The site on Exodeoxyribonuclease 7 small subunit, from the Parcubacteria group, is a long helical surface where leucines, valines and phenylalanines lie among charged side chains. A 70-residue helical minibinder has to cover the greasy parts while accommodating the charges beside them. The structures and binding changes here are a model's predictions, not observations.

Target sequence: MNQEKQTIEQSLKRLEKIVEELNARDVDVEEGLKKFKEGVELVKICRNRLGEAENEFKKLQAELTVDSNKEYVDNEV

Starting binder: MSERERAAEELLRILEEEIVRRGARMVRRILRRRPDAFDAAIRVLLRLLGMGSPRIARLIRRRVRRELAQ

Backbone model:
């Protein structure tokens, strides 16, 4: 599996799965703690990915602001 | 129901709220420069986040609309 494809949606789905797994009967304490720690790590990964997306938006905004005001033309015939 | 399940449910709620809050902030930043680009900004955001979830998209839209109406 390609680690470069960790998306926020993938992390949400894995966390949802962890909740389901912890709902299973007779999950022993050590196994449950491992699953919860994985959940905490998923939150950290998502926060990092959100930061990367925010930085990408800032780059796009800065480029558009410097070059031109594009409110222009396109609302016409 | 176990304490671990409850704690994991809380992690999920925290993460979803953070995604919605930060997503709405990103959209509002675009709308400051392009006020009529609401739907396009949401679509771009969801692609950058790799998300296809209609529920998260709706939550982000709702939050942006609420914050703009202040």
């Amino acid at each position: 599996m390609n680690q470069e494809k960790q998306t926020i949606e993938q992390s949400l789905k894995r966390l949802e799965k962890i909740v389901e797994e912890l709902n299973a009967r007779d999950v022993d304490v050590e196994e449950g703690l491992k699953k919860f720690k994985e959940g905490v790590e998923l939150v950290k990964i998502c926060r990092n990915r959100l930061g990367e997306a925010e930085n990408e938006f800032k780059k796009l905004q800065a480029e558009l602001t410097v070059d031109s005001n594009k409110e222009y033309v396109d609302n016409e015939v | 129901m176990s304490e671990r399940e409850r704690a994991a449910e809380e992690l999920l709620r925290i993460l979803e709220e953070e995604i919605v809050r930060r997503g709405a902030r990103m959209v509002r930043r675009i709308l400051r420069r392009r006020p009529d680009a609401f739907d396009a900004a949401i679509r771009v955001l969801l692609r950058l986040l790799g998300m296809g979830s209609p529920r998260i998209a709706r939550l982000i839209r709702r939050r942006v609309r609420r914050e703009l109406a202040q």

The starting binder is the running best at the outset. The first design makes the substitution L48R in its second helix, where the leucine rests on target E56 and F57. It comes out behind in the prediction. The arginine forms a salt bridge with target E56 but leaves F57, and binder R4 loses target L22. An exposed ion pair probably repays too little for uncovering an aromatic ring.

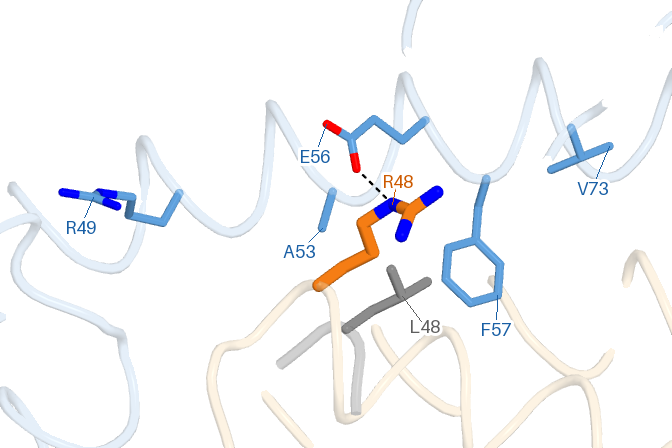
L48R near target E56 and F57, with the old side chain gray, the new one orange and target residues blue. The close-ups each come from a single predicted structure, whose polar contacts are dashed; the text counts only contacts that most of the models share.

M26Q and R33Y both fall in the binder's first helix, where M26 lies against target E54 and F57 and R33 only grazes target T65 and E71. This design is far less likely to bind, by the model, and has no reliable placement on the target. A polar amide may be a poor neighbor for the phenylalanine, though the tyrosine could contribute.

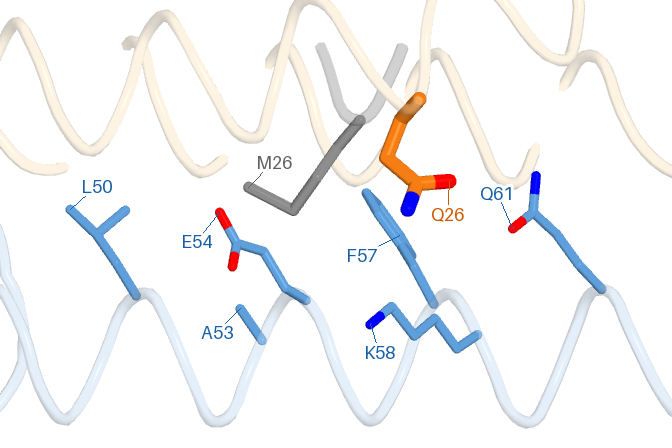
M26Q overlaid on the earlier pose, near target E54 and F57.

Next come A8V and L15P. Binder A8 touches target V19, and binder L15 sits against target L12 and C46. The pair is predicted to impair binding severely, and no dependable complex emerges. Proline is the likelier cause, since it lacks the backbone NH needed in the middle of a helix.

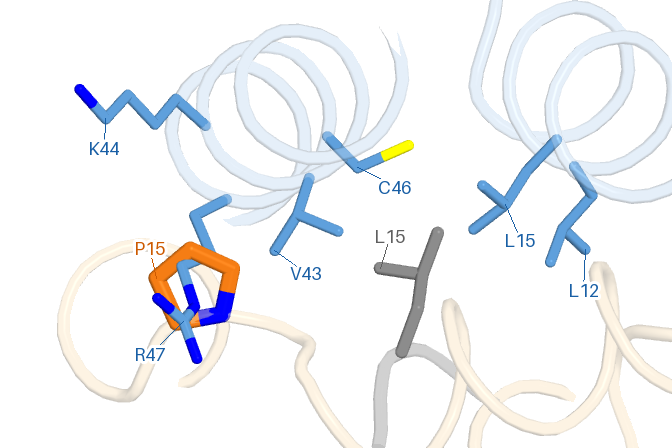
L15P overlaid on the earlier pose, near target L12 and C46.

E3A and E5Q remove acids near the binder's N-terminus. E3 has no lasting contact, while E5 leans on target L22 and N23. The design comes out ahead in the prediction and becomes the running best. Binder Q5 keeps the same partners, A3 stays free, and binder M51 gains target E9. Less negative charge may suit this acid-rich target, and alanine favors a helix, but the effects cannot be separated.

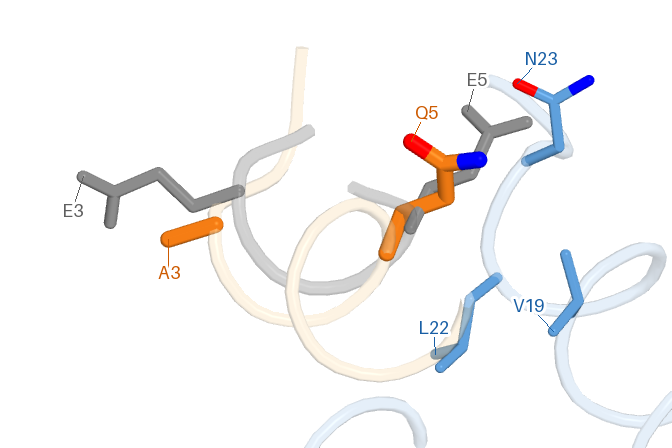
E5Q and E3A, with target V19, L22 and N23.

L45A shortens a second-helix leucine that contacts target F57. It is predicted to bind more tightly and is carried forward. The alanine makes no persistent contact, binder V44 also leaves target F57, and binder R29 moves against the ring. The smaller side chain may let the helices settle differently, although the contacts do not clearly explain the gain.

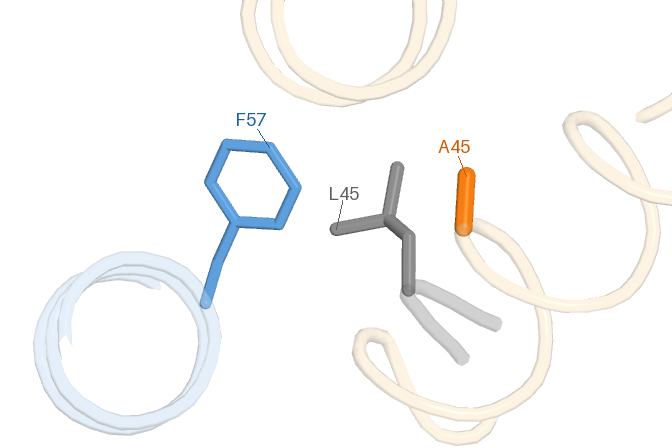
L45A beside target F57.

L11V is paired with R33S. Binder L11 covers target F36, V40 and V43, whereas R33 brushes target L64, T65 and S68. These substitutions are expected to hurt. The valine retains only target V43, the serine has no steady partner, and binder L15 loses target L12. Valine is probably too short to span this hydrophobic patch.

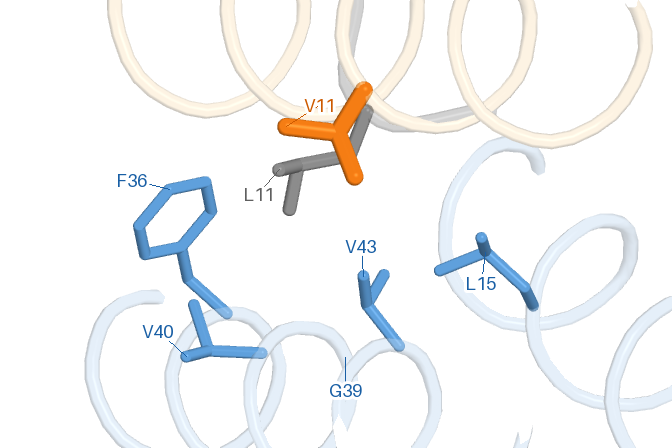
L11V with target F36, V40 and V43.

I19W and I56D alter an isoleucine nestled among target I8, L12 and L50 and another, in the third helix, that meets target L12. The design falls far behind in the prediction, with no trustworthy binding geometry. Tryptophan could crowd the site, and aspartate puts a charge against a leucine; either might suffice.

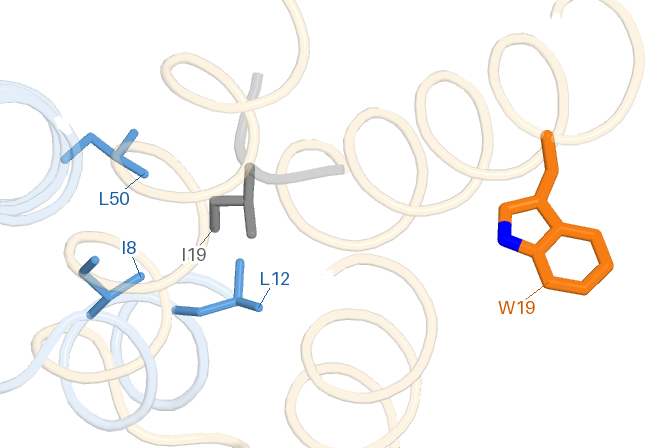
I19W overlaid on the earlier pose, among target I8, L12 and L50.

L11I and L12D change neighboring binder leucines, the first on target F36, V40 and V43 and the second on target L12, L15, E16 and V19. Binding is predicted to be much weaker. The isoleucine loses target V40, while the aspartate rests only on target L15 and lies close to target E16. Binder E16 and I56 also lose target L12. Repulsion between acids probably compounds the poorer packing.

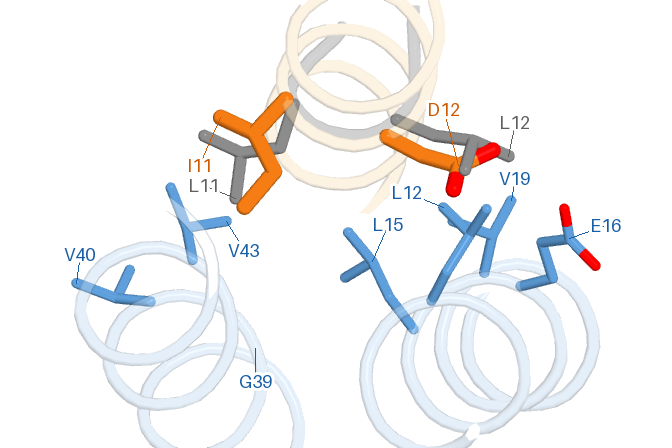
L11I and L12D with target L15, E16, V40 and V43.

E18Y comes with I30R. Binder E18 makes a salt bridge with target R47, and I30 touches target F57. By the model, binding is far less likely, and the binder's position is uncertain. Losing the ion pair and introducing a charge at a hydrophobic contact are both plausible causes.

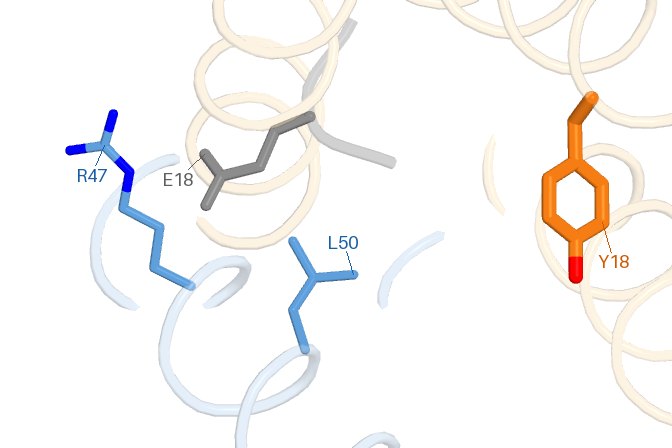
E18Y overlaid on the earlier pose, beside target R47 and L50.

In the design with M26S and L49R, the methionine being replaced covers target A53, E54 and F57, while the leucine skims target I8, L50 and A53. The pair is expected to hurt greatly and yields no convincing complex. Serine would leave the ring less covered, and arginine would bring charge into nonpolar surroundings.

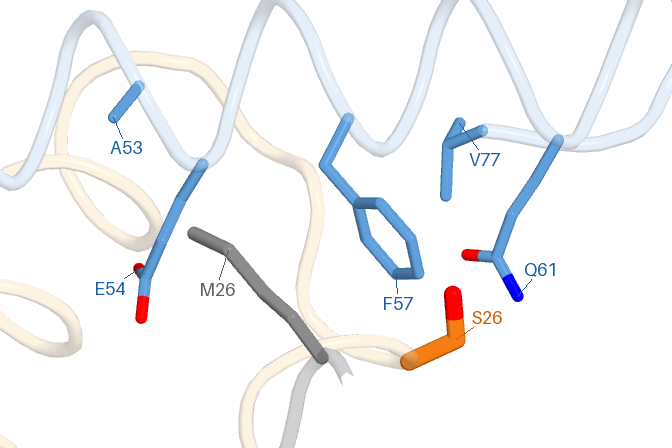
M26S overlaid on the earlier pose, near target A53, E54 and F57.

R4Q and A8L act where binder R4 lies along target G32, L33 and F36, and A8 lightly touches target V19, L22 and F36. The prediction is about level, so the running best stays. The glutamine keeps target F36, the leucine reaches target L15, I18, V19, F36 and G39, and binder M51 gains target L12. However, binder L11 loses target F36, V40 and V43, suggesting that one patch of packing is traded for another.

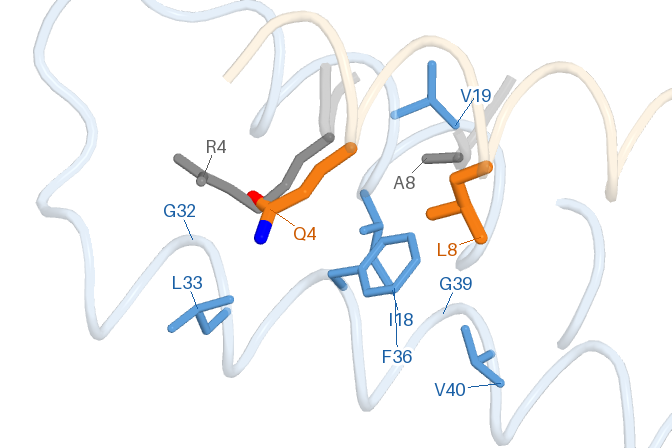
A8L and R4Q with target I18, V19, F36 and G39.

E18D shortens the binder acid paired with target R47, and L49M replaces the leucine loosely touching target I8, L50 and A53. Predicted binding is essentially unchanged, and neither is kept. Aspartate preserves the salt bridge, both new residues touch target L50, and binder E16 moves away from target L12 and E16. Charge may matter more than length at binder position 18.

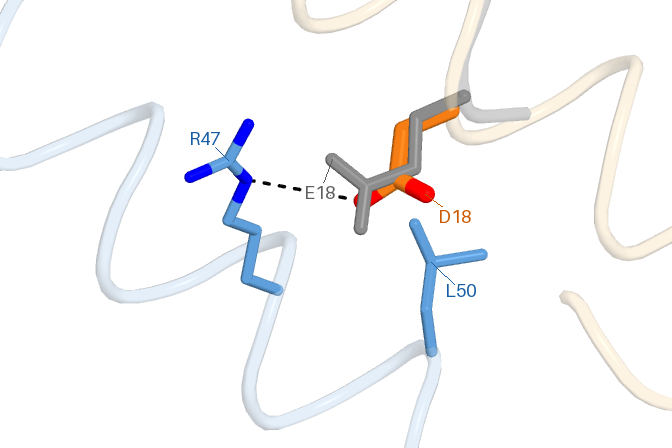
E18D beside target R47 and L50.

A7Y and I19W put aromatic rings in place of an alanine facing target F36 and the isoleucine among target I8, L12 and L50. The design is predicted to bind far more weakly and cannot be placed with confidence. Both designs containing I19W fare this way, which suggests crowding, though it is never tested alone.

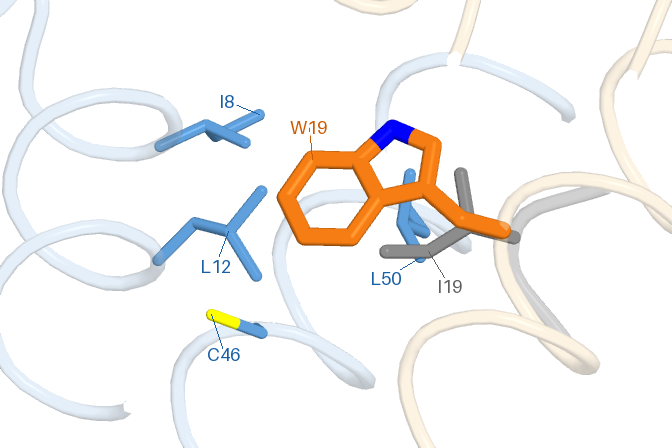
I19W with target I8, L12, C46 and L50.

R4V and R22H replace binder arginines. R4 lies on target G32, L33 and F36, while R22 rests on target L50 and forms a salt bridge with target E54. The design is predicted to improve binding and becomes the running best. The valine meets target L22, and the histidine keeps target L50 while hydrogen bonding to E54. Binder M1 gains target V27, Q5 trades target N23 for a hydrogen bond to the target's L22 backbone, and binder E9 leaves target V19. A snugger N-terminus may help, but neither substitution can take sole credit.

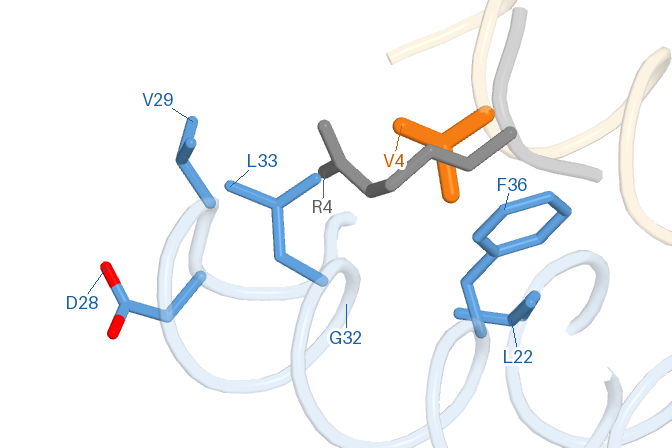
R4V with target L22, G32, L33 and F36.

E9Q and M26D change a binder glutamate hydrogen bonded to target N23 and the methionine on target A53 and F57. They are predicted to impair binding badly, leaving no credible arrangement of the chains. Glutamine can still hydrogen bond, so suspicion falls on the aspartate, charged and close to target F57 and E54.

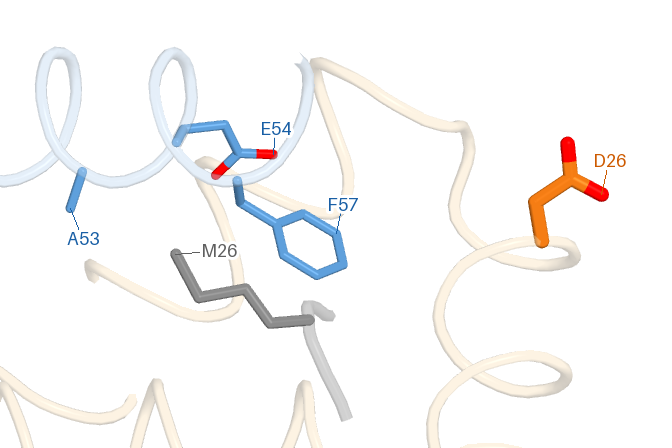
M26D overlaid on the earlier pose, near target A53, E54 and F57.

L15F and I56M keep both positions hydrophobic. Binder L15 contacts target L12, L15 and C46, and I56 contacts target L12. The design comes out behind in the prediction. Phenylalanine adds target S11 and V43 and methionine keeps its partner, but binder I19 loses target L12. The ring may wedge its neighbor away despite touching more of the target.

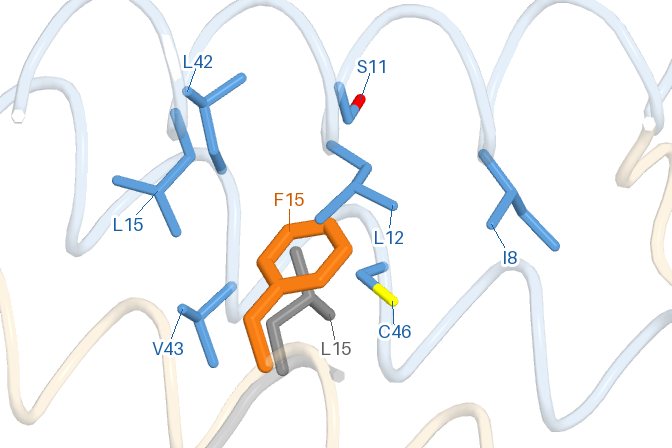
L15F with target S11, L12, L15, V43 and C46.

M26H and R33L replace the methionine on target A53 and F57 and an arginine just reaching target Q61 and T65. The model makes binding much less likely and offers no reliable pose. Every replacement tried for binder M26 is more polar and accompanies a large predicted loss, pointing to a need for nonpolar packing, although each comes with a second substitution.

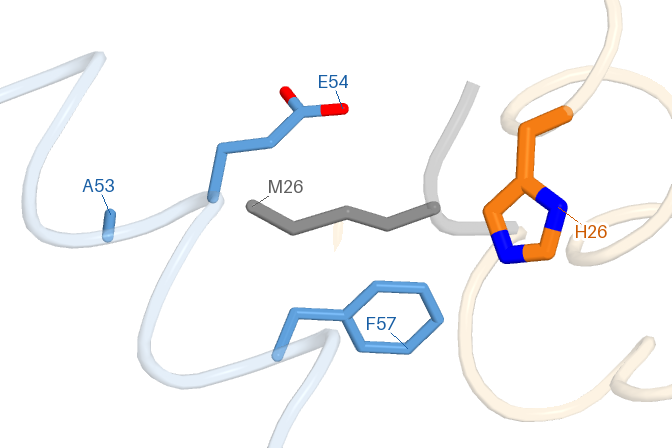
M26H overlaid on the earlier pose, near target A53, E54 and F57.

L12A trims the binder leucine lying on target L15, E16 and V19. It is expected neither to help nor to hurt, and is not carried forward. Alanine keeps only target L15, so the other contacts seem dispensable. The earlier loss with L12D therefore more likely reflects aspartate's charge or poor helix preference, or the accompanying L11I.

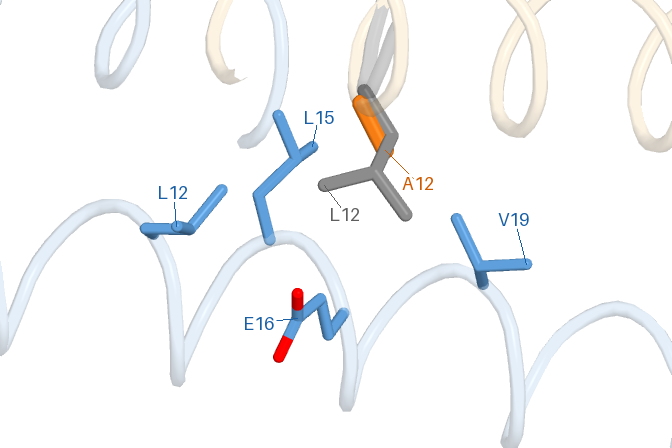
L12A with target L12, L15, E16 and V19.

A7I and S53T enlarge the alanine against target F36 and a loop serine that grazes target E9. The pair is predicted to bind more weakly. Isoleucine keeps target F36 and threonine hydrogen bonds to target E9, but binder L11 loses target G39, and Q5 shifts from the target's L22 backbone back to N23. Added bulk at position 7 may nudge the helix out of place.

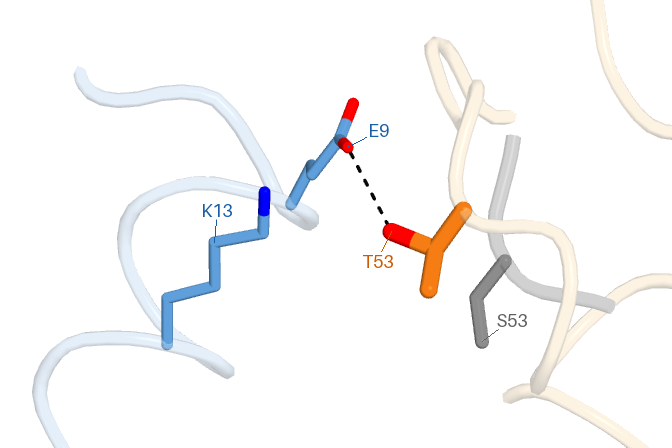
S53T near target E9 and K13.

The best design overall carries E3A, R4V, E5Q, R22H and L45A. It comes out far ahead of the start in the prediction, with a confidently modelled interface.

Final binder: MSAVQRAAEELLRILEEEIVRHGARMVRRILRRRPDAFDAAIRVALRLLGMGSPRIARLIRRRVRRELAQ

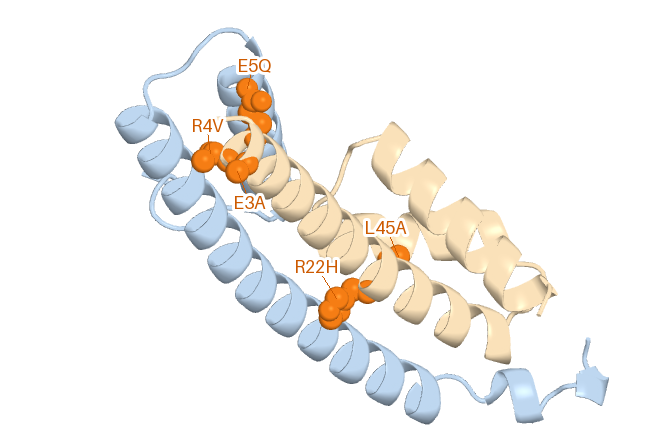
The final complex, with the target pale blue, the binder pale orange and side chains that differ from the start as orange spheres.

The predictions favor a binder whose first helix lays a stripe of well-fitted hydrophobic side chains along the target: L11 on target F36, V40 and V43, L15 on target L12 and C46, and I19 among target I8, L12 and L50. Target F57 is best covered by binder M26, I30 and L48, with a small residue at 45. At the edges they favor an acid at binder position 18 for target R47, a hydrogen bonding partner at 22 for target E54, and a less charged N-terminus with V4 and Q5 against target L22. Binder position 12 tolerates alanine.

Since most substitutions come in pairs, the cautions are inferences. The predictions weigh against polar replacements at binder positions 26 and 48, greater bulk at 7, 15 and 19, branching close to the backbone at 11, an added acid facing target E16, and proline within the first helix. A new contact offers little predicted benefit when it displaces packing that already fits.